Fitting an antibody to dynein light chain roadblock

How does an antibody grip a surface where charged side chains, exposed backbone and nonpolar patches lie side by side? This site on dynein light chain roadblock, from Oomycota, combines all three across a loop, a helix and neighbouring strands. Covering nonpolar surface is generally favourable, but polar groups that lose their water need new partners.

The target sequence is: MSEVEETLERIKNHKGVEGYVIADKNGAVLRRHPHMDPANAERYSTYMKELTTKARGVVRDLNPKNDLQYLRIRLKKFEILVAHEKEFLVIVIQKWSPTAA

The starting antibody Fv is: VH: QVQLQQSGPGLVKPSQTLSLTCGISGDSLSSSNVTYNWLRQSPSRGLEWLGRTNFYLEGINDYAVSMKSRITINPDTSRNQFSLQLNSVTPEDTAVYYCARKWWEEDDGTEKLEVVWGRGTLVTVSS VL: QSVLTQPPSASGTPGQRVTISCSGSSSKAAAKLLNWYQQVPGKPPKLLIYYANKRESGVSDRFSGSKSGTSASLAISGLQSEDEADYYCEALDAKGFQFVFGGGTKLTVL

All structures and outcomes here are computed rather than measured, with changes in binding reflecting how a model rates each variant's predicted interface. The prefixes H: and L: mark the binder's heavy and light chains, numbered sequentially, and target residues have no prefix. Each step starts from the best design so far, and only improvements are carried forward.

At the outset, H:Tyr56 in CDR-H2 and H:Trp104 in CDR-H3 lie against the target loop around His35 and Met36. H:Leu57 rests on the strand residues Glu18, Phe78 and Ile93, while L:Phe97 in CDR-L3 covers Glu42, Arg43, Thr46 and Tyr47 on the helix.

Step 1. Once H:Tyr56→Arg/H:Asp108→Pro is introduced, the binder is predicted to bind far more loosely. The tyrosine had hydrogen bonded to the Glu18 backbone and lain against His33, His35 and Met36, while the aspartate sat near the like charge of Glu5. The variant cannot be placed reliably on the target, so no new contacts explain the loss.

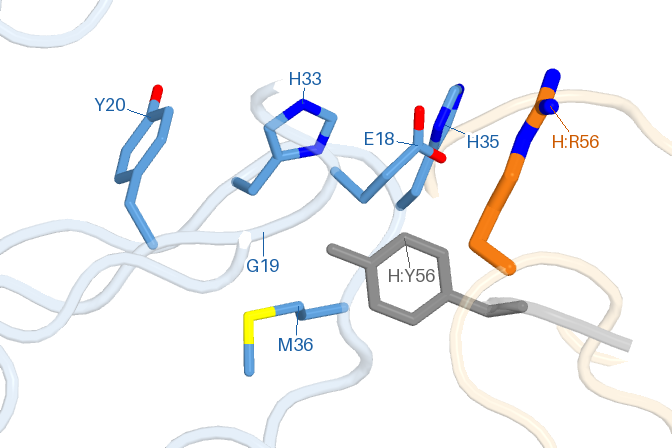
H:Tyr56→Arg near Glu18, His33, His35 and Met36, with the old side chain gray, the new one orange and target residues blue. Throughout, dashed lines are the polar contacts of just the one model drawn; the text goes by what most predictions agree on, which may be fewer bonds.

Step 2. H:Tyr56→Asn/L:Phe99→Ile leaves predicted binding about as it is. The asparagine only grazes Asn40, Arg43 and Tyr44, the isoleucine loses Ala39, and the salt bridge from H:Arg52 to Asp37 disappears. New hydrogen bonds, from H:Asn33 to the Pro34 backbone and from the H:Phe55 backbone to Asn40, may compensate.

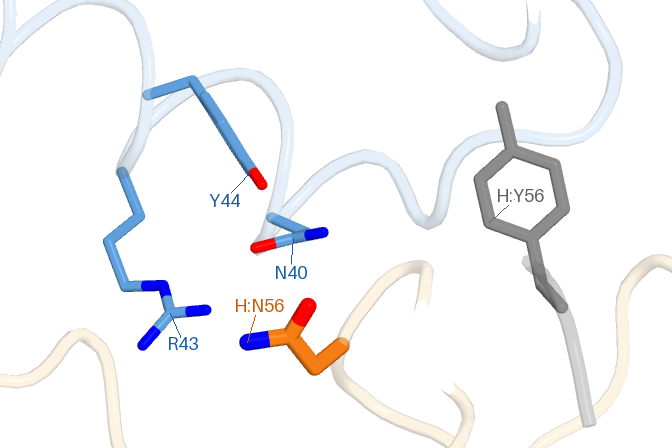
H:Tyr56→Asn near Asn40, Arg43 and Tyr44, with the old binder laid onto the new pose.

Step 3. Carrying H:Ser32→Thr/H:Glu106→Ile, the binder is predicted to bind better than the starting design. In CDR-H1, threonine keeps the contact with His35 and adds a hydrogen bond to it. In CDR-H3, isoleucine gives up a salt bridge to Arg31 but stays against Arg32, whose hydrocarbon stem may suit a nonpolar neighbour. Either substitution could be responsible, and both are carried forward.

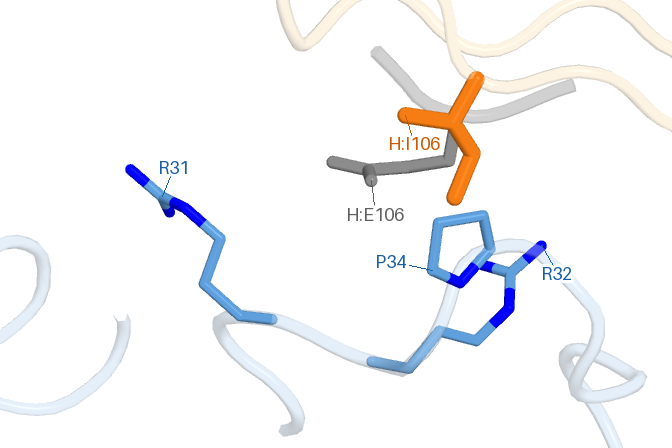
H:Glu106→Ile beside Arg31, Arg32 and Pro34.

Step 4. The binder bearing H:Tyr56→Phe/H:Glu111→Asp is expected to engage the target about as tightly as the best design so far. Phenylalanine loses the hydrogen bond to Glu18 but keeps the ring contacts, and the shorter acid still pairs with Arg32. The hydroxyl seems dispensable, though a regained hydrogen bond from H:Trp104 to the Met36 backbone could mask a cost.

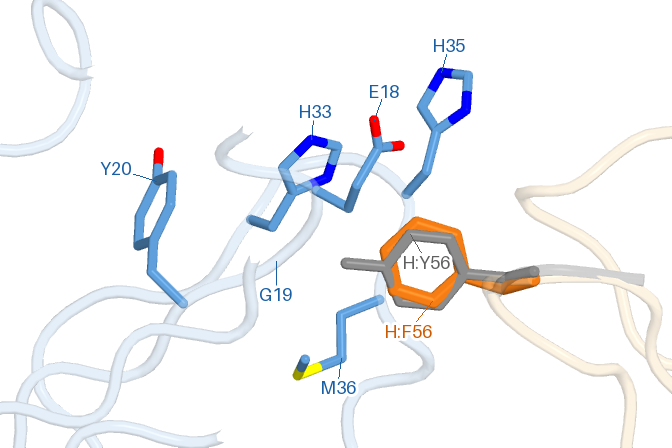
H:Tyr56→Phe with Glu18, His33, His35 and Met36.

Step 5. With H:Leu57→Tyr/L:Phe99→Tyr in place, the binder is predicted to hold the target more loosely. L:Tyr99 makes fuller contact with Ala39, but H:Tyr57 loses Phe78 and its neighbour H:Tyr56 leaves Met36. A rigid ring may fit the strand surface less well than leucine does.

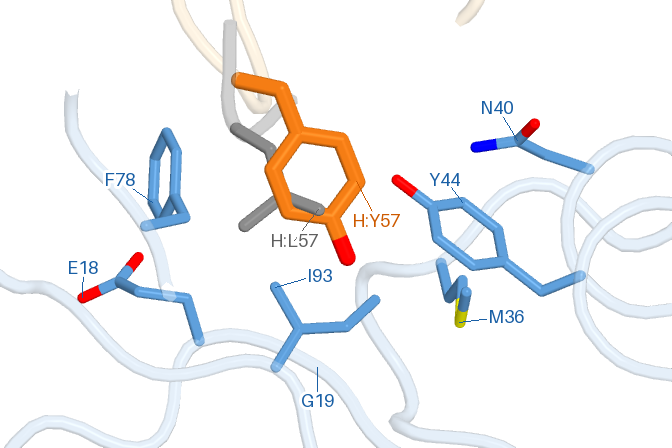
H:Leu57→Tyr near Glu18, Phe78 and Ile93.

Step 6. H:Leu57→Ile/L:Phe97→Ile has little effect on computed binding. H:Ile57 loses Glu18 but retains the nonpolar partners Phe78 and Ile93. L:Ile97 merely brushes Arg43 and Tyr47, a loss of packing perhaps offset by a new salt bridge from the framework residue H:Asp62 to Arg43.

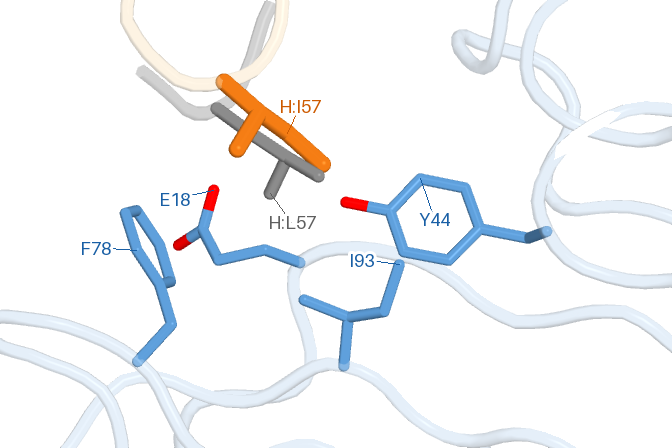
H:Leu57→Ile with Glu18, Tyr44, Phe78 and Ile93.

Step 7. Carrying H:Tyr56→Asn/L:Phe97→Leu, the binder is modelled to bind much like the best design so far. Both rings give way to glancing contacts, the asparagine around His35 and Met36 and the leucine at Arg43 and Tyr47. H:Asn33 gains a hydrogen bond to the Pro34 backbone and H:Asp62 pairs with Arg43, again suggesting compensation.

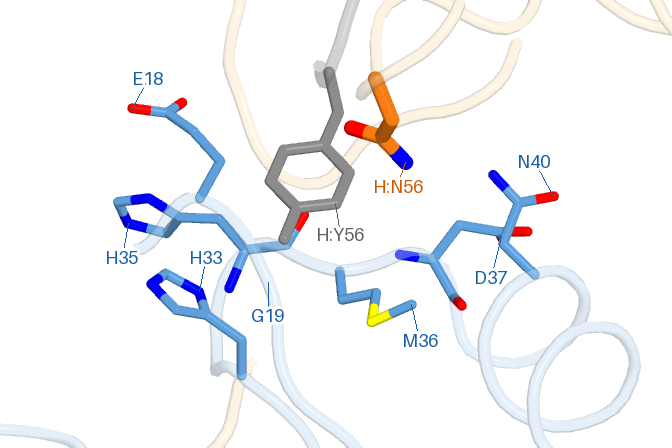
H:Tyr56→Asn near His35, Met36, Asp37 and Asn40.

Step 8. The binder bearing H:Glu58→Leu/H:Glu111→Trp is predicted to engage the target far less tightly than the best design so far. Leucine meets Glu18, Met36 and Ile93 where glutamate met Phe78, and tryptophan exchanges the Arg32 salt bridge for packing against Val29, Arg32 and Pro38. The binder shifts, and H:Tyr56 loses its bond to Glu18. The added nonpolar contact apparently cannot repay the disruption.

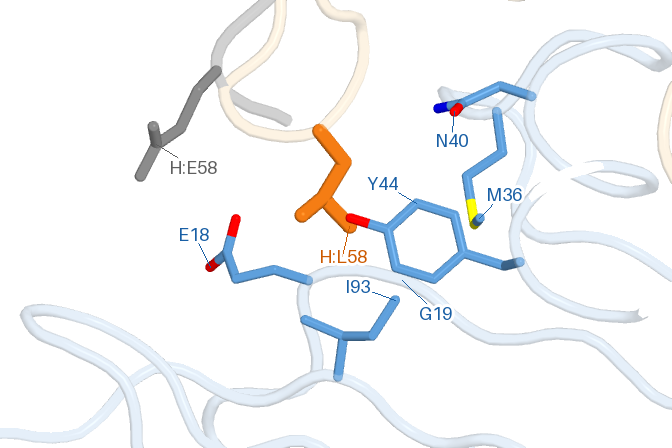
H:Glu58→Leu near Glu18, Met36, Asn40 and Ile93, with the old binder laid onto the new pose.

Step 9. Once H:Leu57→Trp/L:Ala29→Trp is made, predicted binding becomes much looser. H:Trp57 keeps the leucine's partners and adds Tyr44, while L:Trp29 in CDR-L1 finds no lasting contact. Next to H:Trp57, however, H:Tyr56 loses its hold on Glu18, His33 and Met36, so the bulky indole may be crowding it out.

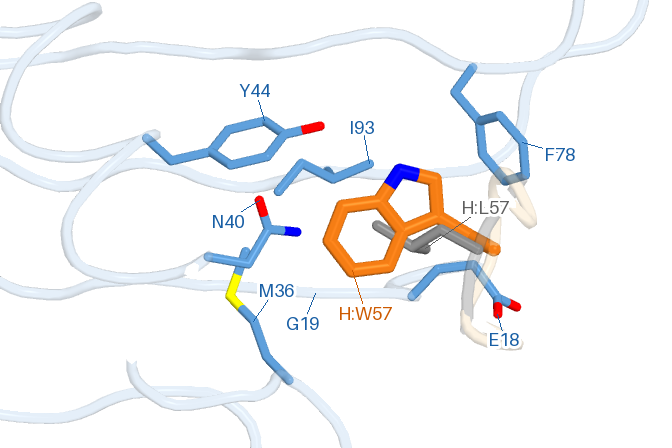
H:Leu57→Trp among Glu18, Tyr44, Phe78 and Ile93.

Step 10. H:Asn54→Val/H:Tyr56→Thr weakens predicted binding. Valine loses the asparagine's light touch on Asp37, threonine only skims His35 and Asp37, and H:Leu57 comes off Phe78. Since asparagine is tolerated at H:56, the missing ring is an incomplete explanation. These beta-branched residues may suit the shape of CDR-H2 poorly.

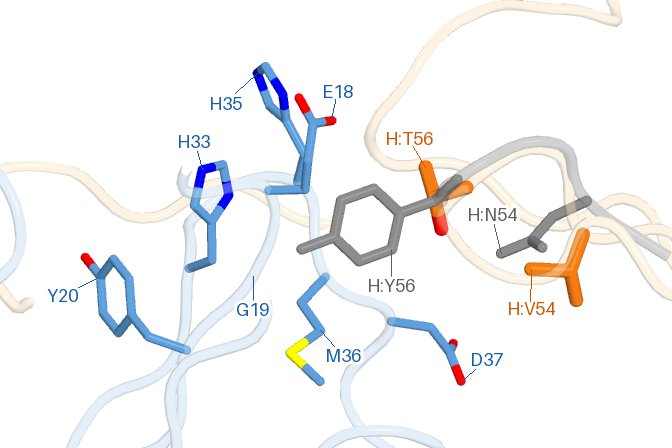
H:Asn54→Val/H:Tyr56→Thr near Glu18, His35, Met36 and Asp37.

Step 11. Carrying H:Ile60→Asp/L:Phe97→Lys, the binder is expected to bind about as well as the best design so far. The aspartate loses the isoleucine's contact with Asn40, and the lysine hardly reaches Tyr47. New salt bridges, H:Glu58 with Lys77 and H:Asp62 with Arg43, may make up the difference.

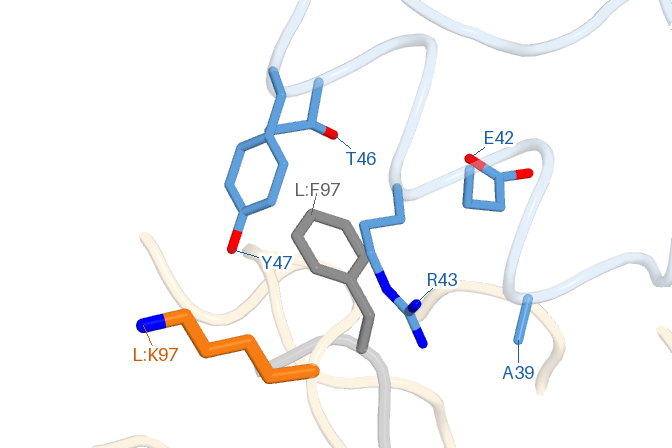
L:Phe97→Lys beside Glu42, Arg43, Thr46 and Tyr47.

Step 12. The binder bearing H:Asn54→Phe/H:Tyr56→Phe is predicted to engage the target more tightly than the best design so far. H:Phe54 rests on Asn40, where asparagine had only grazed Asp37. H:Phe56 keeps Met36 and now meets Gly19 and Tyr44, and H:Asp62 pairs with Arg43. H:Phe56 brought no gain with a different partner in step 4, so the benefit plausibly comes from H:Phe54 or from the rings together. Both are carried forward.

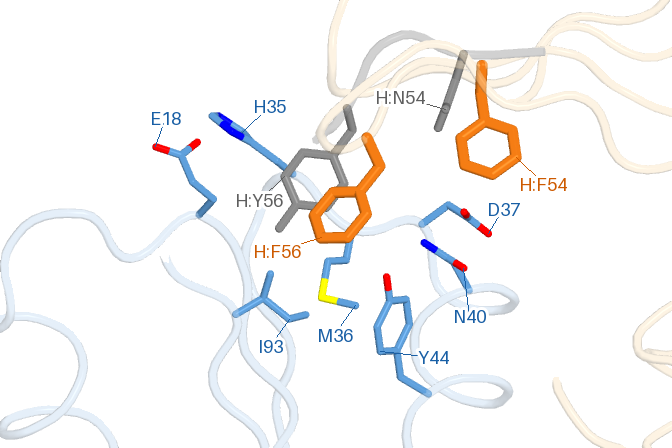
H:Asn54→Phe/H:Tyr56→Phe with Met36, Asp37, Asn40 and Tyr44.

Step 13. With H:Gly59→Trp/H:Ile106→Leu in place, the binder is predicted to bind much as before. Tryptophan, like the glycine it replaces, makes no consistent contact. Leucine keeps Arg32 and adds Pro34, suggesting that either aliphatic side chain serves here.

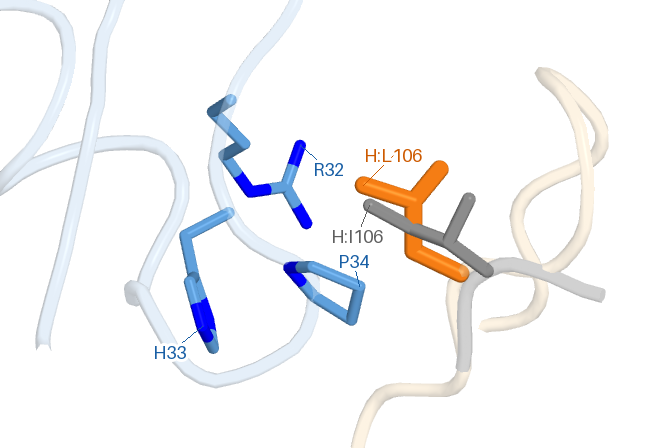
H:Ile106→Leu beside Arg32, His33 and Pro34.

Step 14. H:Asn33→Ser/H:Glu105→Val leaves modelled binding essentially unchanged. Where asparagine brushed Pro34, serine lies against His35 and bonds to it backbone to backbone. Neither residue at H:105 steadily touches the target. H:Trp104 loses its hydrogen bonds to the Pro34 and Met36 backbone, perhaps cancelling any gain.

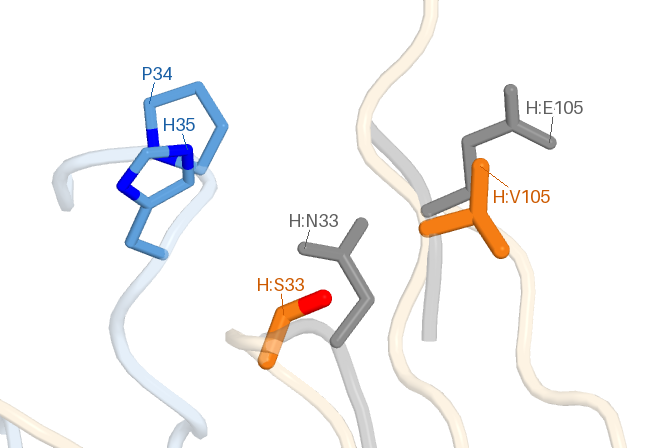
H:Asn33→Ser/H:Glu105→Val with Pro34 and His35.

Step 15. Carrying L:Leu92→Phe/L:Phe97→Glu, the binder is predicted to bind worse than the best design so far. L:Phe92 keeps the leucine's partners, Ala39 and Glu42, while L:Glu97 trades broad helix packing for a hydrogen bond to Tyr47. Earlier variants tolerate losing this ring, so a negative charge near Glu42 or the extra bulk at L:92 is a likelier cause.

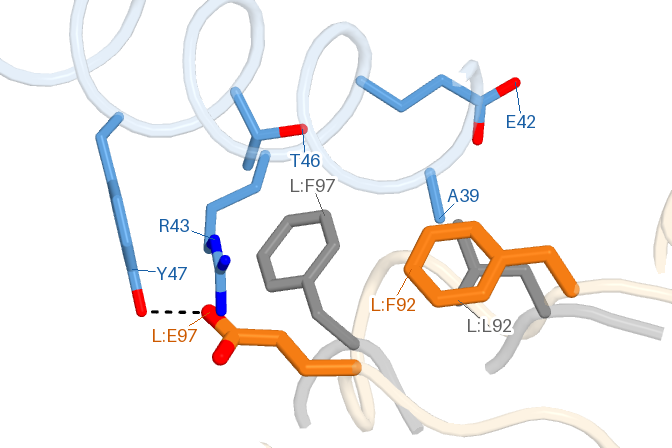
L:Leu92→Phe/L:Phe97→Glu near Ala39, Glu42, Arg43 and Tyr47.

Step 16. The binder bearing H:Leu57→Trp/H:Trp104→His is expected to engage the target less tightly than the best design so far. H:Trp57 keeps Phe78 but loses Glu18 and Ile93. Histidine still lies along the target loop but lacks the indole's hydrogen bonds to the Pro34 and Met36 backbone. Either loss could matter.

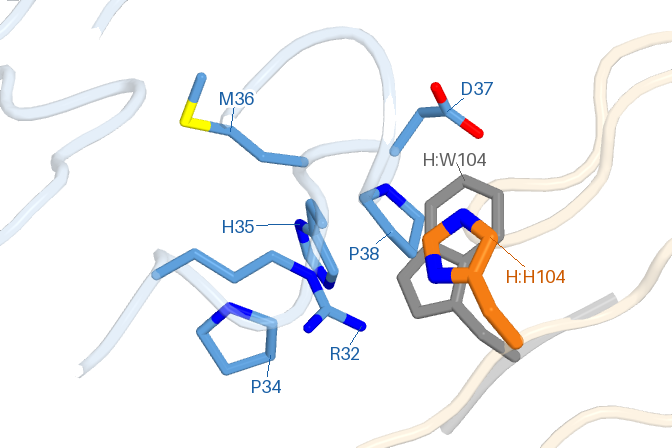
H:Trp104→His with Pro34, His35, Met36, Asp37 and Pro38.

Step 17. Once H:Phe54→Ala/L:Phe97→Tyr is introduced, the binder is predicted to bind more loosely. Alanine no longer reaches Asn40, and H:Phe56 leaves Gly19 and Tyr44 for His33, as though H:Phe54 had been positioning it. L:Tyr97 keeps Arg43 and Tyr47 but loses Glu42 and Thr46, so it may share the cost.

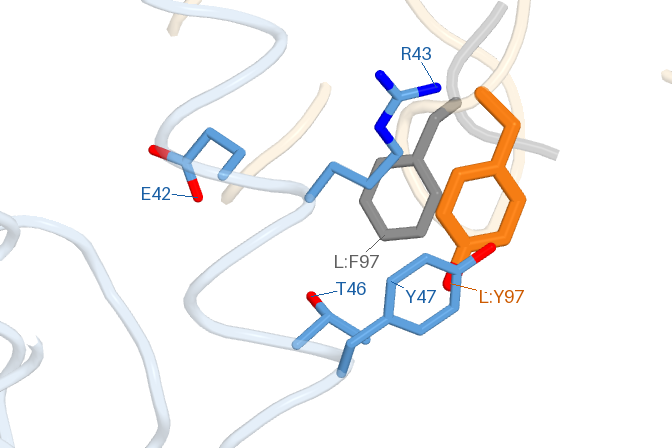
L:Phe97→Tyr beside Glu42, Arg43, Thr46 and Tyr47.

The best design overall comes from step 12 and carries H:Ser32→Thr/H:Asn54→Phe/H:Tyr56→Phe/H:Glu106→Ile. It is predicted to bind far better than the starting antibody, and its interface is modelled with confidence.

Its sequence is: VH: QVQLQQSGPGLVKPSQTLSLTCGISGDSLSSTNVTYNWLRQSPSRGLEWLGRTFFFLEGINDYAVSMKSRITINPDTSRNQFSLQLNSVTPEDTAVYYCARKWWEIDDGTEKLEVVWGRGTLVTVSS VL: QSVLTQPPSASGTPGQRVTISCSGSSSKAAAKLLNWYQQVPGKPPKLLIYYANKRESGVSDRFSGSKSGTSASLAISGLQSEDEADYYCEALDAKGFQFVFGGGTKLTVL

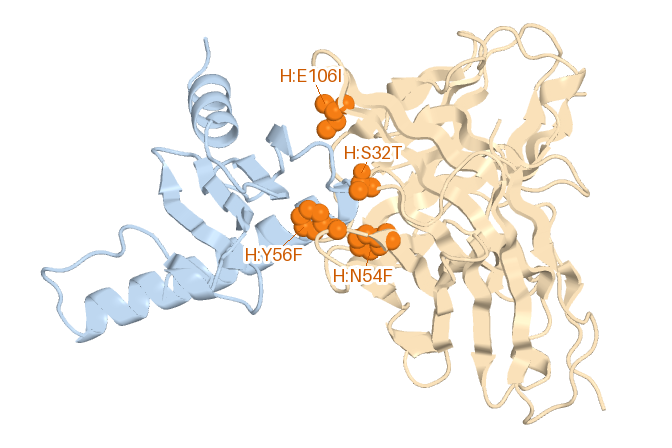
The whole final complex, with the target pale blue, the binder pale orange and the side chains that differ from the start as orange spheres.

What does this target want from a binder? The predictions favor a nonpolar CDR-H2, with phenylalanine at H:54 against Asn40, phenylalanine at H:56 against Gly19, Met36 and Tyr44, and leucine or isoleucine at H:57 over Phe78 and Ile93. Around the target loop they favor threonine at H:32 beside His35, tryptophan at H:104 bonding to exposed backbone, and an aliphatic residue at H:106 with an acid at H:111 to meet the stem and charge of Arg32. Salt bridges from H:Arg52 to Asp37, H:Asp62 to Arg43 and L:Lys32 to Glu42 complete the modelled interface. On the helix, phenylalanine at L:97 gives the broadest coverage, although isoleucine, leucine and lysine appear tolerated.

Because the substitutions come in pairs, these assignments remain inferences. With that caution, the predictions favor avoiding large aromatics at H:57, alanine or valine at H:54, arginine or threonine at H:56, histidine at H:104, an acid at L:97, and the joint replacement of the acids at H:58 and H:111 with bulky nonpolar side chains.